# Antibody Fv variants against a Comamonadaceae antitoxin domain protein

Target, the antitoxin Xre/MbcA/ParS-like toxin-binding domain-containing protein from Comamonadaceae: MARPNDAHPPQVLTDLVQQIVMESGNPEGFNAEAWLQEWLAAPLPALGNRRPWDVLQEPEGLALVQATLLQIQKGSFA

Starting Fv: VH: QVQLQESGPGLVKPSQTLSLTCSFSYFSLSPLGSFVGWIRQPSGKGLEWLAHINRDDDKFYNPSLKSRLTISKDTSKNQVSLKITSVTAADTAVYFCARYFPLLAGFDSWGQGTLVTVSS VL: DIQMTQSTSSLSASVGDRVTITCRASQSIGTYLNWYQQKPGKAVKLLIYWASRLQSGVPSRFSGSGSGTDYTLTISSLQQEDFATYFCQQFYTGPLTFGQGTKLEIK

Predicted structure:
């Protein structure tokens, strides 16, 4: 099974997750980068069971993935 | 450190409205990452998610109960409230408030709970 | 709605035992699963998030595994303070739903 190799996520996604963690008040021990790597690799219902990593490879994929993450941070489900 | 405390009426008669208040300290509601929600547990039974709310008033309700639920907040008082209308014996439960963390869509700090009994 | 089933409502074990608590989802939920511990007289505590990640402050004897529909919470060497009820919770789709709980009794 191929997975994205050591490619780093777009910085805008990393920054957003780090901001969410910082603003949550006390996520000691929560690893934002590890969370994002795992989230990008897992099929999401909001993306039609596609992985965000795969969506990122499409035209306008970053905007869609970022919008999906923003809905989660508002309190929506995966 | 983070603390949440439920306040409620203890006893409510059928058909009335149940009102609950969650007071919390050492965190505040945030637009991005710190919300408050309500979960209930009937005696000896499992947990049922009811609702959660963020600072921007985005509200999420359990659809099976949505017509009877109203969640609201007073950010300046660090309080979140829940109302349940038209209560019946099925609403008898311990009610918890808890901090909702959106990156895991779960509750990382909980209050001790408050028992509400619906009885005539 | 996604139903979460913990088929064992109660189990007994001795200090030092390896204990496994199971949880099954009515459909595939990937790794979108959390575990909680509820002790009498205490606030509920988040133990495991994303099926396998340990929450801060939780002893390393706790671990979680599973993907798809079948999940386990494991306590590698049971301690006296682990007497509690354990709940799984899915967050794949709304509404958020919990298992019925497994009460762990220490002999």
């Amino acid at each position: 099974m191929a997975r994205p190799n050591d490619a780093h996520p777009p910085q805008v996604l990393t920054d957003l997750v780090q901001q969410i963690v910082m603003e949550s008040g006390n996520p000691e021990g929560f690893n934002a980068e590890a969370w994002l790597q795992e989230w990008l690799a897992a099929p999401l219902p909001a993306l039609g069971n596609r992985r965000p990593w795969d969506v990122l490879q499409e035209p306008e994929g970053l905007a869609l993935v970022q919008a999906t993450l923003l809905q989660i941070q508002k309190g929506s489900f995966a | 450190q983070v603390q949440l405390q439920e306040s409620g009426p203890g006893l409510v008669k059928p058909s009335q409205t149940l009102s609950l208040t969650c007071s919390f300290s050492y965190f505040s509601l945030s637009p991005l990452g710190s919300f408050v929600g309500w979960i209930r547990q009937p005696s000896g039974k499992g947990l049922e998610w009811l609702a959660h709310i963020n600072r921007d008033d985005d509200k999420f309700y359990n659809p099976s109960l949505k017509s009877r639920l109203t969640i609201s907040k007073d950010t300046s008082k660090n309080q979140v409230s829940l109302k349940i209308t038209s209560v019946t014996a099925a609403d008898t439960a311990v009610y918890f408030c808890a901090r909702y963390f959106p990156l895991l869509a779960g509750f990382d700090s909980w209050g001790q709970g408050t028992l509400v009994t619906v009885s005539s | 709605d996604i139903q979460m089933t913990q088929s064992t409502s109660s189990l007994s074990a001795s200090v030092g035992d390896r204990v496994t608590i199971t949880c099954r989802a009515s459909q595939s939920i990937g790794t979108y699963l959390n575990w909680y511990q509820q002790k009498p007289g205490k606030a509920v505590k988040l133990l495991i998030y994303w099926a396998s990640r340990l929450q801060s402050g939780v002893p390393s004897r706790f671990s979680g595994s599973g993907s798809g529909t079948d999940y386990t919470l494991t306590i590698s060497s049971l301690q006296q303070e682990d007497f509690a009820t354990y709940f799984c919770q899915q967050f794949y789709t709304g509404p958020l739903t919990f298992g019925q709980g497994t009460k762990l009794e220490i002999k």

Binder residues carry HC (heavy chain) or LC (light chain), and unprefixed residues belong to the target. Numbering is sequential along each chain, not by an antibody scheme.

The starting Fv covers three patches. HC CDR1 and CDR3 meet the region around target I20, E23, S24 and F30. The light chain lies against W35, E38, W39, L44 and P45. Both chains surround the target's C-terminal stretch, Q73 to A78. All structures and binding changes here are computed predictions, not measurements.

## Trial 1: HC F35I

HC F35I is predicted to bind far better than the start. The phenylalanine rests against target Q73, K74 and G75, whereas isoleucine only grazes them, and LC Y32 loses its contact with A78. Added contact cannot explain the gain; perhaps the ring crowds this stretch and a smaller hydrophobic side chain lets it settle. The mutation is carried forward.

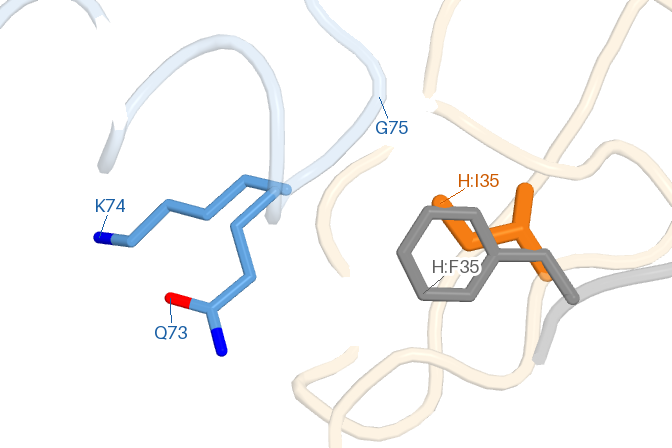
HC F35I beside target Q73, K74 and G75, with the old side chain gray, the new one orange and target residues blue. Only one of the repeated predictions is pictured each time, with dashes for its possible hydrogen bonds; the description keeps to bonds found in a majority of the models.

## Trial 2: HC P102L, LC R53K

HC P102L with LC R53K underperforms the best design so far by a wide margin in silico. Leucine covers I72 and Q73 as proline does, and lysine keeps the salt bridge to E38. Elsewhere, contacts around K74 rearrange and HC F101 leaves F30. The larger leucine may displace its loop, but the two effects cannot be separated. Neither mutation is kept.

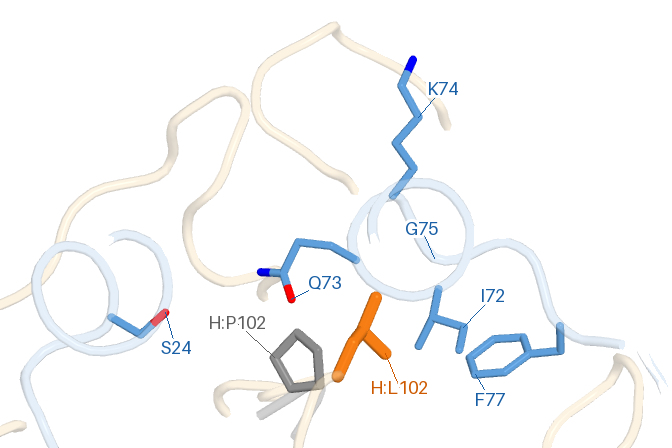
HC P102L with target I72, Q73 and nearby residues.

## Trial 3: HC L103V, HC L104F, LC Y32A

Together, HC L103V, HC L104F and LC Y32A are predicted to destabilize the complex. Valine keeps the backbone hydrogen bond to W35 and trades I20 for V21. HC F104 loses the leucine's contact with F30, and LC A32 gives up both L44 and a hydrogen bond to the P43 backbone. HC F101 also leaves F30, so poorer burial of that ring may contribute. The set is dropped.

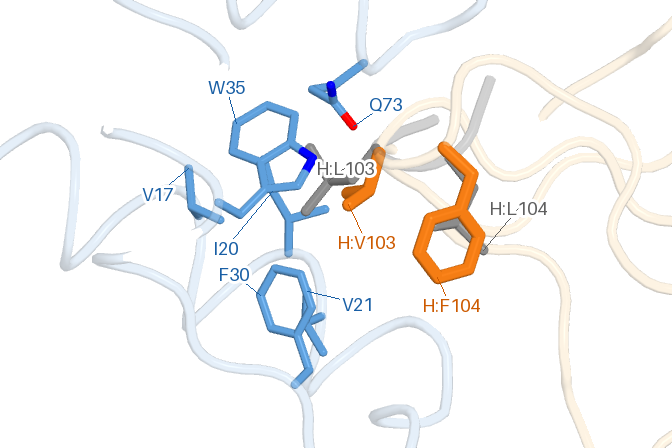
HC L103V and HC L104F near target I20, V21, F30 and W35.

## Trial 4: HC G33Y, HC F60I, LC L96Y

The variant with HC G33Y, HC F60I and LC L96Y is predicted to bind far worse. HC Y33 reaches I20, where glycine only skims E23 and S24. HC I60 keeps S76 but exchanges K74 and G75 for F77. LC Y96 stays on F77, while HC H52 loses it. Either new tyrosine could be too bulky, and all three mutations are discarded.

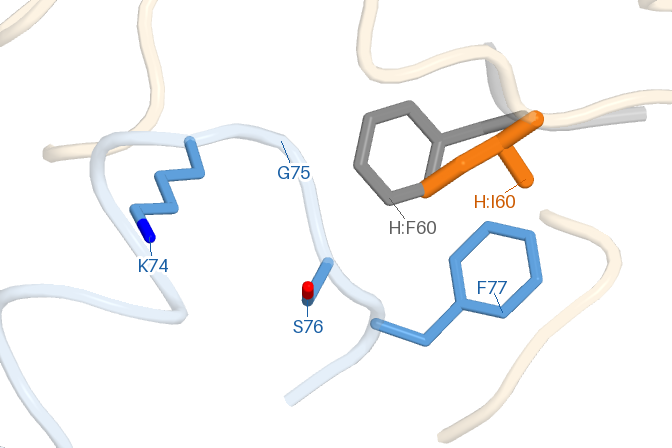
HC F60I alongside target K74, G75, S76 and F77.

## Trial 5: HC H52M, LC F91W

Pairing HC H52M with LC F91W underperforms in silico. Methionine lies against G75 and F77 but cannot replace the histidine's hydrogen bond to the G75 backbone, a plausible cost. LC W91, like the phenylalanine, makes only glancing contact, and HC F60 slips off K74 and S76. The pair is not retained.

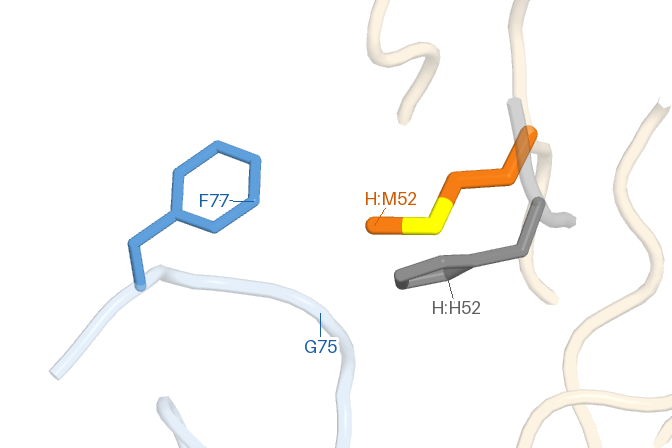
HC H52M next to target G75 and F77.

## Trial 6: HC P31K, HC S34N, HC P102G

HC P31K, HC S34N and HC P102G are jointly predicted to stabilize the complex. Lysine keeps the proline's contact with E23 but not S24, asparagine touches the target as lightly as serine does, and glycine largely withdraws from I72 and Q73.

Some contacts elsewhere disappear, but HC V2 now meets G25, HC L32 meets I20, and HC G33 forms a backbone-to-backbone hydrogen bond with Q73. Removing two rigid prolines may let the loops fit more closely, though no single mutation can be credited. All three join the best design so far.

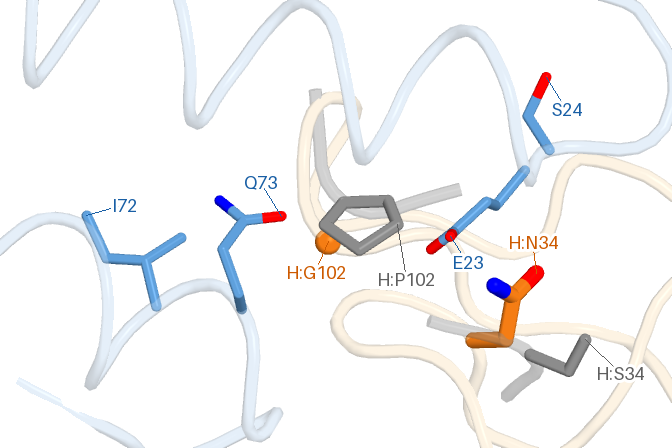
HC P102G and HC S34N with target E23, S24, I72 and Q73.

## Trial 7: HC F27M, LC Y92K

With HC F27M and LC Y92K, the Fv is predicted to bind worse. Either residue at HC 27 only brushes S24. LC Y92 sits against P45 and A78 and shares a backbone hydrogen bond with A78, while lysine retains only faint contact. Losing the ring, a good partner for proline, seems the likelier cause, although the three heavy-chain contacts gained in trial 6 also vanish. Both mutations are dropped.

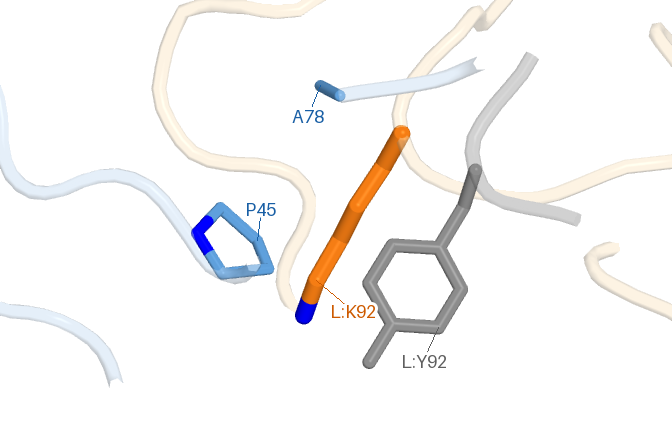
LC Y92K beside target P45 and A78.

## Trial 8: HC G102Y, LC Y32F

HC G102Y plus LC Y32F is predicted to destabilize the complex severely. HC Y102 presses on I20, I72 and Q73, where glycine makes little contact, and LC F32 adds L44 to P45. However, HC G33 loses its bond to Q73, HC W49 leaves F77 and HC V2 leaves G25. The new tyrosine may wedge the surfaces apart. Neither change is kept.

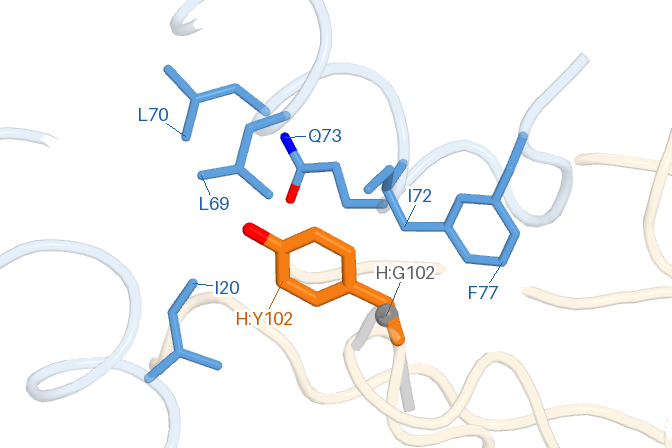
HC G102Y among target I20, I72, Q73 and their neighbours.

## Trial 9: HC I35Q, LC G94F

In silico, HC I35Q with LC G94F underperforms heavily. Glutamine replaces the isoleucine's packing against K74 with hydrogen bonds to the Q73 and G75 backbone. LC F94 reaches S76, where glycine only grazes F77. The same three contacts lost in trial 8 go again. The new bonds may not repay the cost of burying an amide, or the ring may crowd the target's tail. The pair is discarded.

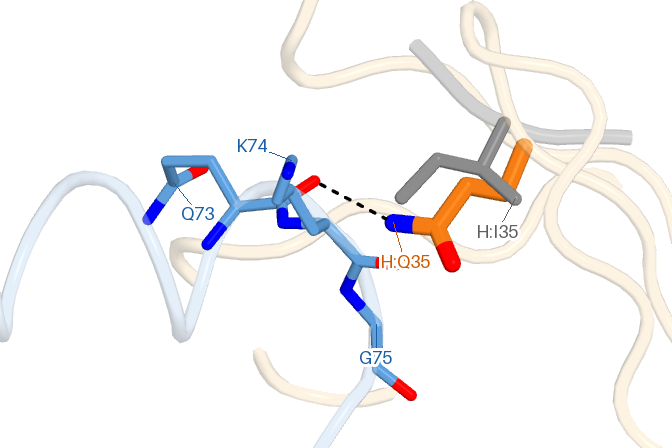
HC I35Q with target Q73, K74 and G75.

## Trial 10: HC Y26G, HC F60Y, LC Y32S

The combination of HC Y26G, HC F60Y and LC Y32S is predicted to bind about as well as the best design so far. HC 26 remains peripheral, and HC Y60 preserves the ring's contacts with G75, S76 and F77. LC S32 loses the tyrosine's contact with P45, while HC N34 gains a hydrogen bond to the E23 backbone. The effects may be small or may cancel, and the mutations are not adopted.

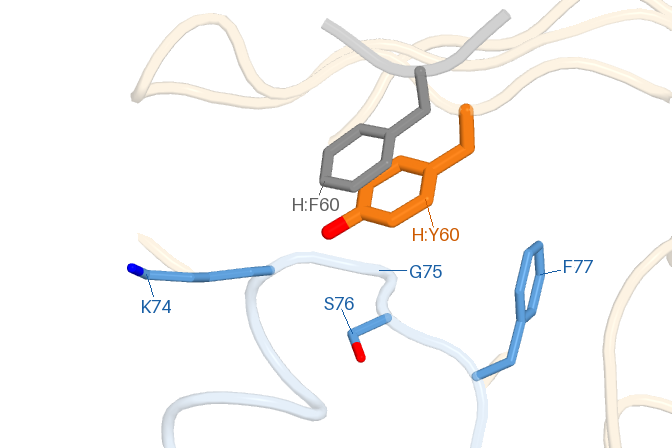
HC F60Y near target K74, G75, S76 and F77.

## Trial 11: HC K31G, LC G94N

HC K31G with LC G94N outperforms the best design so far in silico. Glycine gives up most of the lysine's contact with E23, but HC L32 and HC N34 both gain hydrogen bonds to that residue, suggesting that a more flexible loop can reposition. LC N94 turns a marginal contact with F77 into packing, and LC Y32 reaches A78. Losses include the bond from HC G33 to Q73. Either mutation could drive the gain, and both are carried forward.

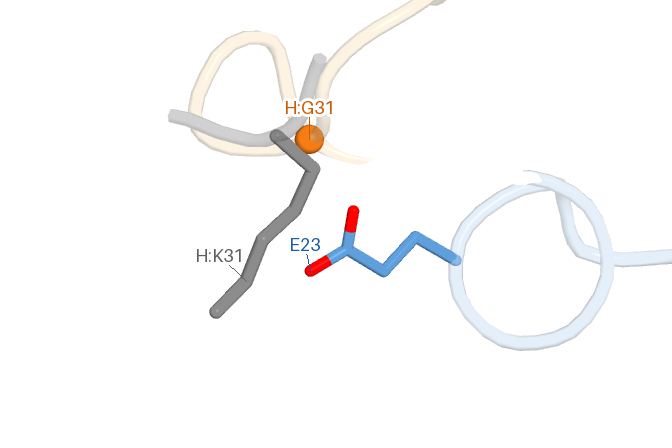
HC K31G beside target E23.

## Trial 12: HC H52Y, LC L96M

HC H52Y and LC L96M leave predicted binding essentially unchanged. Tyrosine keeps the histidine's hydrogen bond to the G75 backbone and adds packing against G75 and F77. Methionine meets F77 as leucine does. Read with trial 5, this hints that the hydrogen bond matters more than which ring supplies it. The best design so far stands.

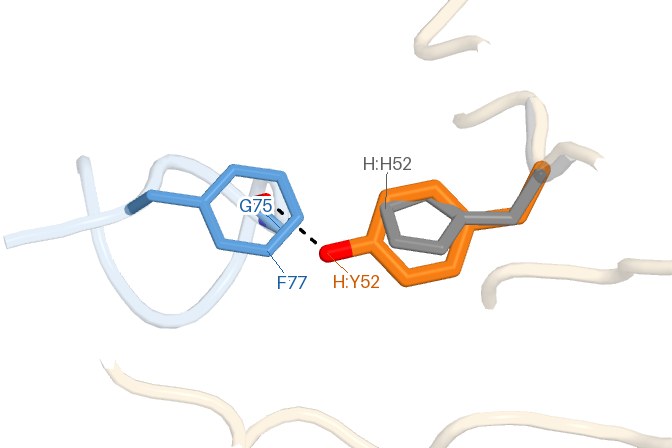
HC H52Y with target G75 and F77.

## Trial 13: HC G33L, HC G102M

Introducing HC G33L and HC G102M gives a variant predicted to bind far worse. Beforehand, HC G33 lies lightly against I20 and Q73, and the HC G102 backbone bonds to Q73. The variant cannot be placed reliably on the target, so its contacts offer no explanation. Both glycines stay.

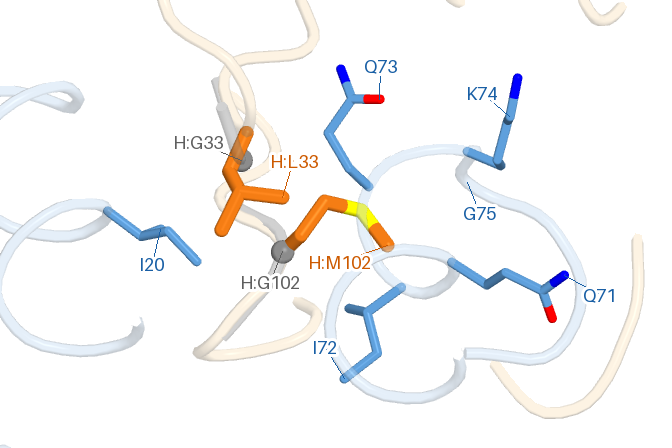
HC G33L and HC G102M near target I20 and Q71 through G75.

## Trial 14: HC G33N

HC G33N alone is predicted to destabilize the complex strongly. Asparagine makes more contact than glycine, resting against I20 and Q73 and hydrogen bonding to S24 and Q73. Yet neighbouring HC L32 loses both I20 and its backbone bond to E23, and HC V2 leaves G25. The loop probably needs glycine's small size or backbone freedom here. The mutation is dropped.

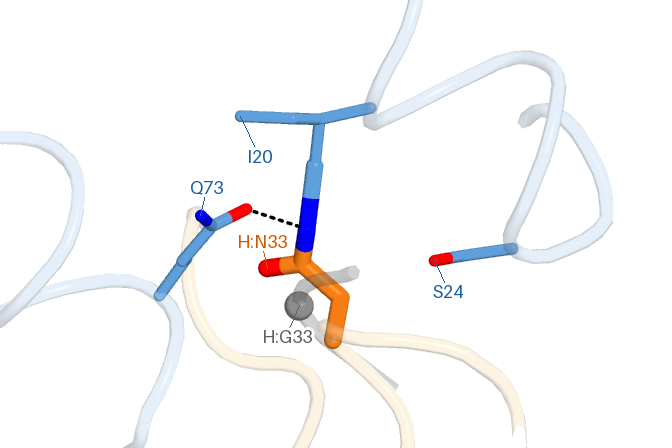
HC G33N with target I20, S24 and Q73.

## Trial 15: HC G33I, LC R53V

HC G33I combined with LC R53V greatly underperforms in silico. Isoleucine settles against I20 and S24, and HC L32 and HC V2 lose the same contacts as in trial 14. The short, uncharged valine forfeits the arginine's salt bridge, hydrogen bond and packing with E38. Both changes plausibly hurt, and neither is kept.

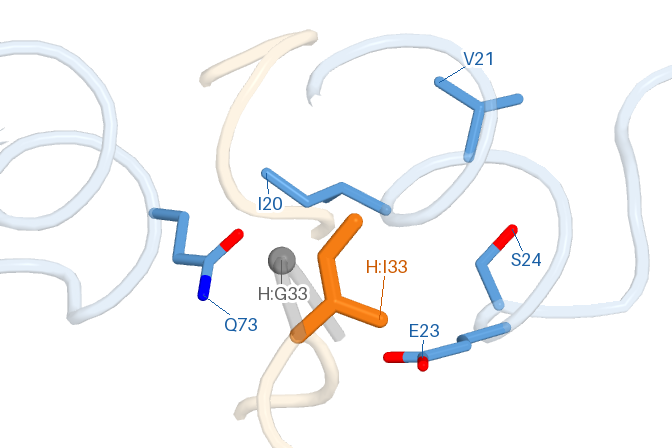
HC G33I near target I20, E23, S24 and Q73.

## The resulting design

The best design overall comes from trial 11 and is predicted to bind far better than the start, with a confidently modelled interface. Its net mutations are HC P31G, HC S34N, HC F35I, HC P102G and LC G94N.

Final Fv: VH: QVQLQESGPGLVKPSQTLSLTCSFSYFSLSGLGNIVGWIRQPSGKGLEWLAHINRDDDKFYNPSLKSRLTISKDTSKNQVSLKITSVTAADTAVYFCARYFGLLAGFDSWGQGTLVTVSS VL: DIQMTQSTSSLSASVGDRVTITCRASQSIGTYLNWYQQKPGKAVKLLIYWASRLQSGVPSRFSGSGSGTDYTLTISSLQQEDFATYFCQQFYTNPLTFGQGTKLEIK

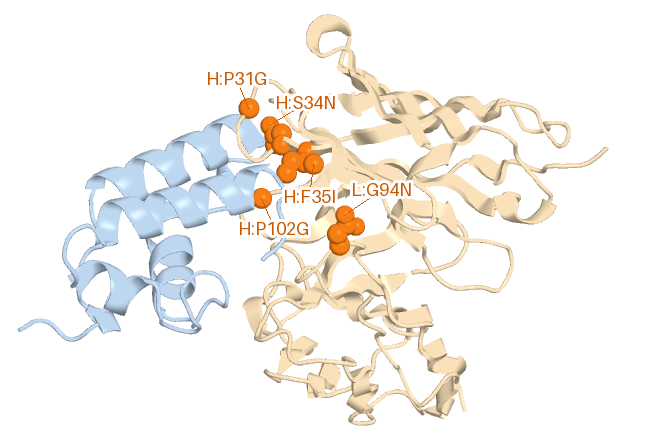
The whole final complex, with the target pale blue, the binder pale orange and side chains that differ from the start as orange spheres.

## What this target wants from a binder

The predictions favor hydrophobic cover for the target's nonpolar patches. HC L32, HC F101, HC L103 and HC L104 share I20, F30 and W35, while HC W49, HC F60, LC N94 and LC L96 surround F77. The aromatic LC W50 and LC Y92 lie against W39 and P45, respectively.

Polar contacts largely address the target's backbone, through hydrogen-bonding side chains at HC 34, HC 52, HC 54 and HC 99. Charges pair LC R53 with E38 and HC D56 with K74. Several of these positions are never varied, so their roles rest on the modelled structure alone. Tyrosine appears tolerated at HC 52 and HC 60.

The predictions also favor leaving room near I20 and Q73 to G75. Single mutations support glycine at HC 33 and isoleucine over phenylalanine at HC 35, while combined mutations point to glycine at HC 31 and HC 102. They argue against larger residues at HC 33 or HC 102 and, less directly, against a polar residue at HC 35 or losing the LC Y92 ring or LC R53 charge. On this surface, a side chain that gains contacts of its own often comes with losses for its neighbours.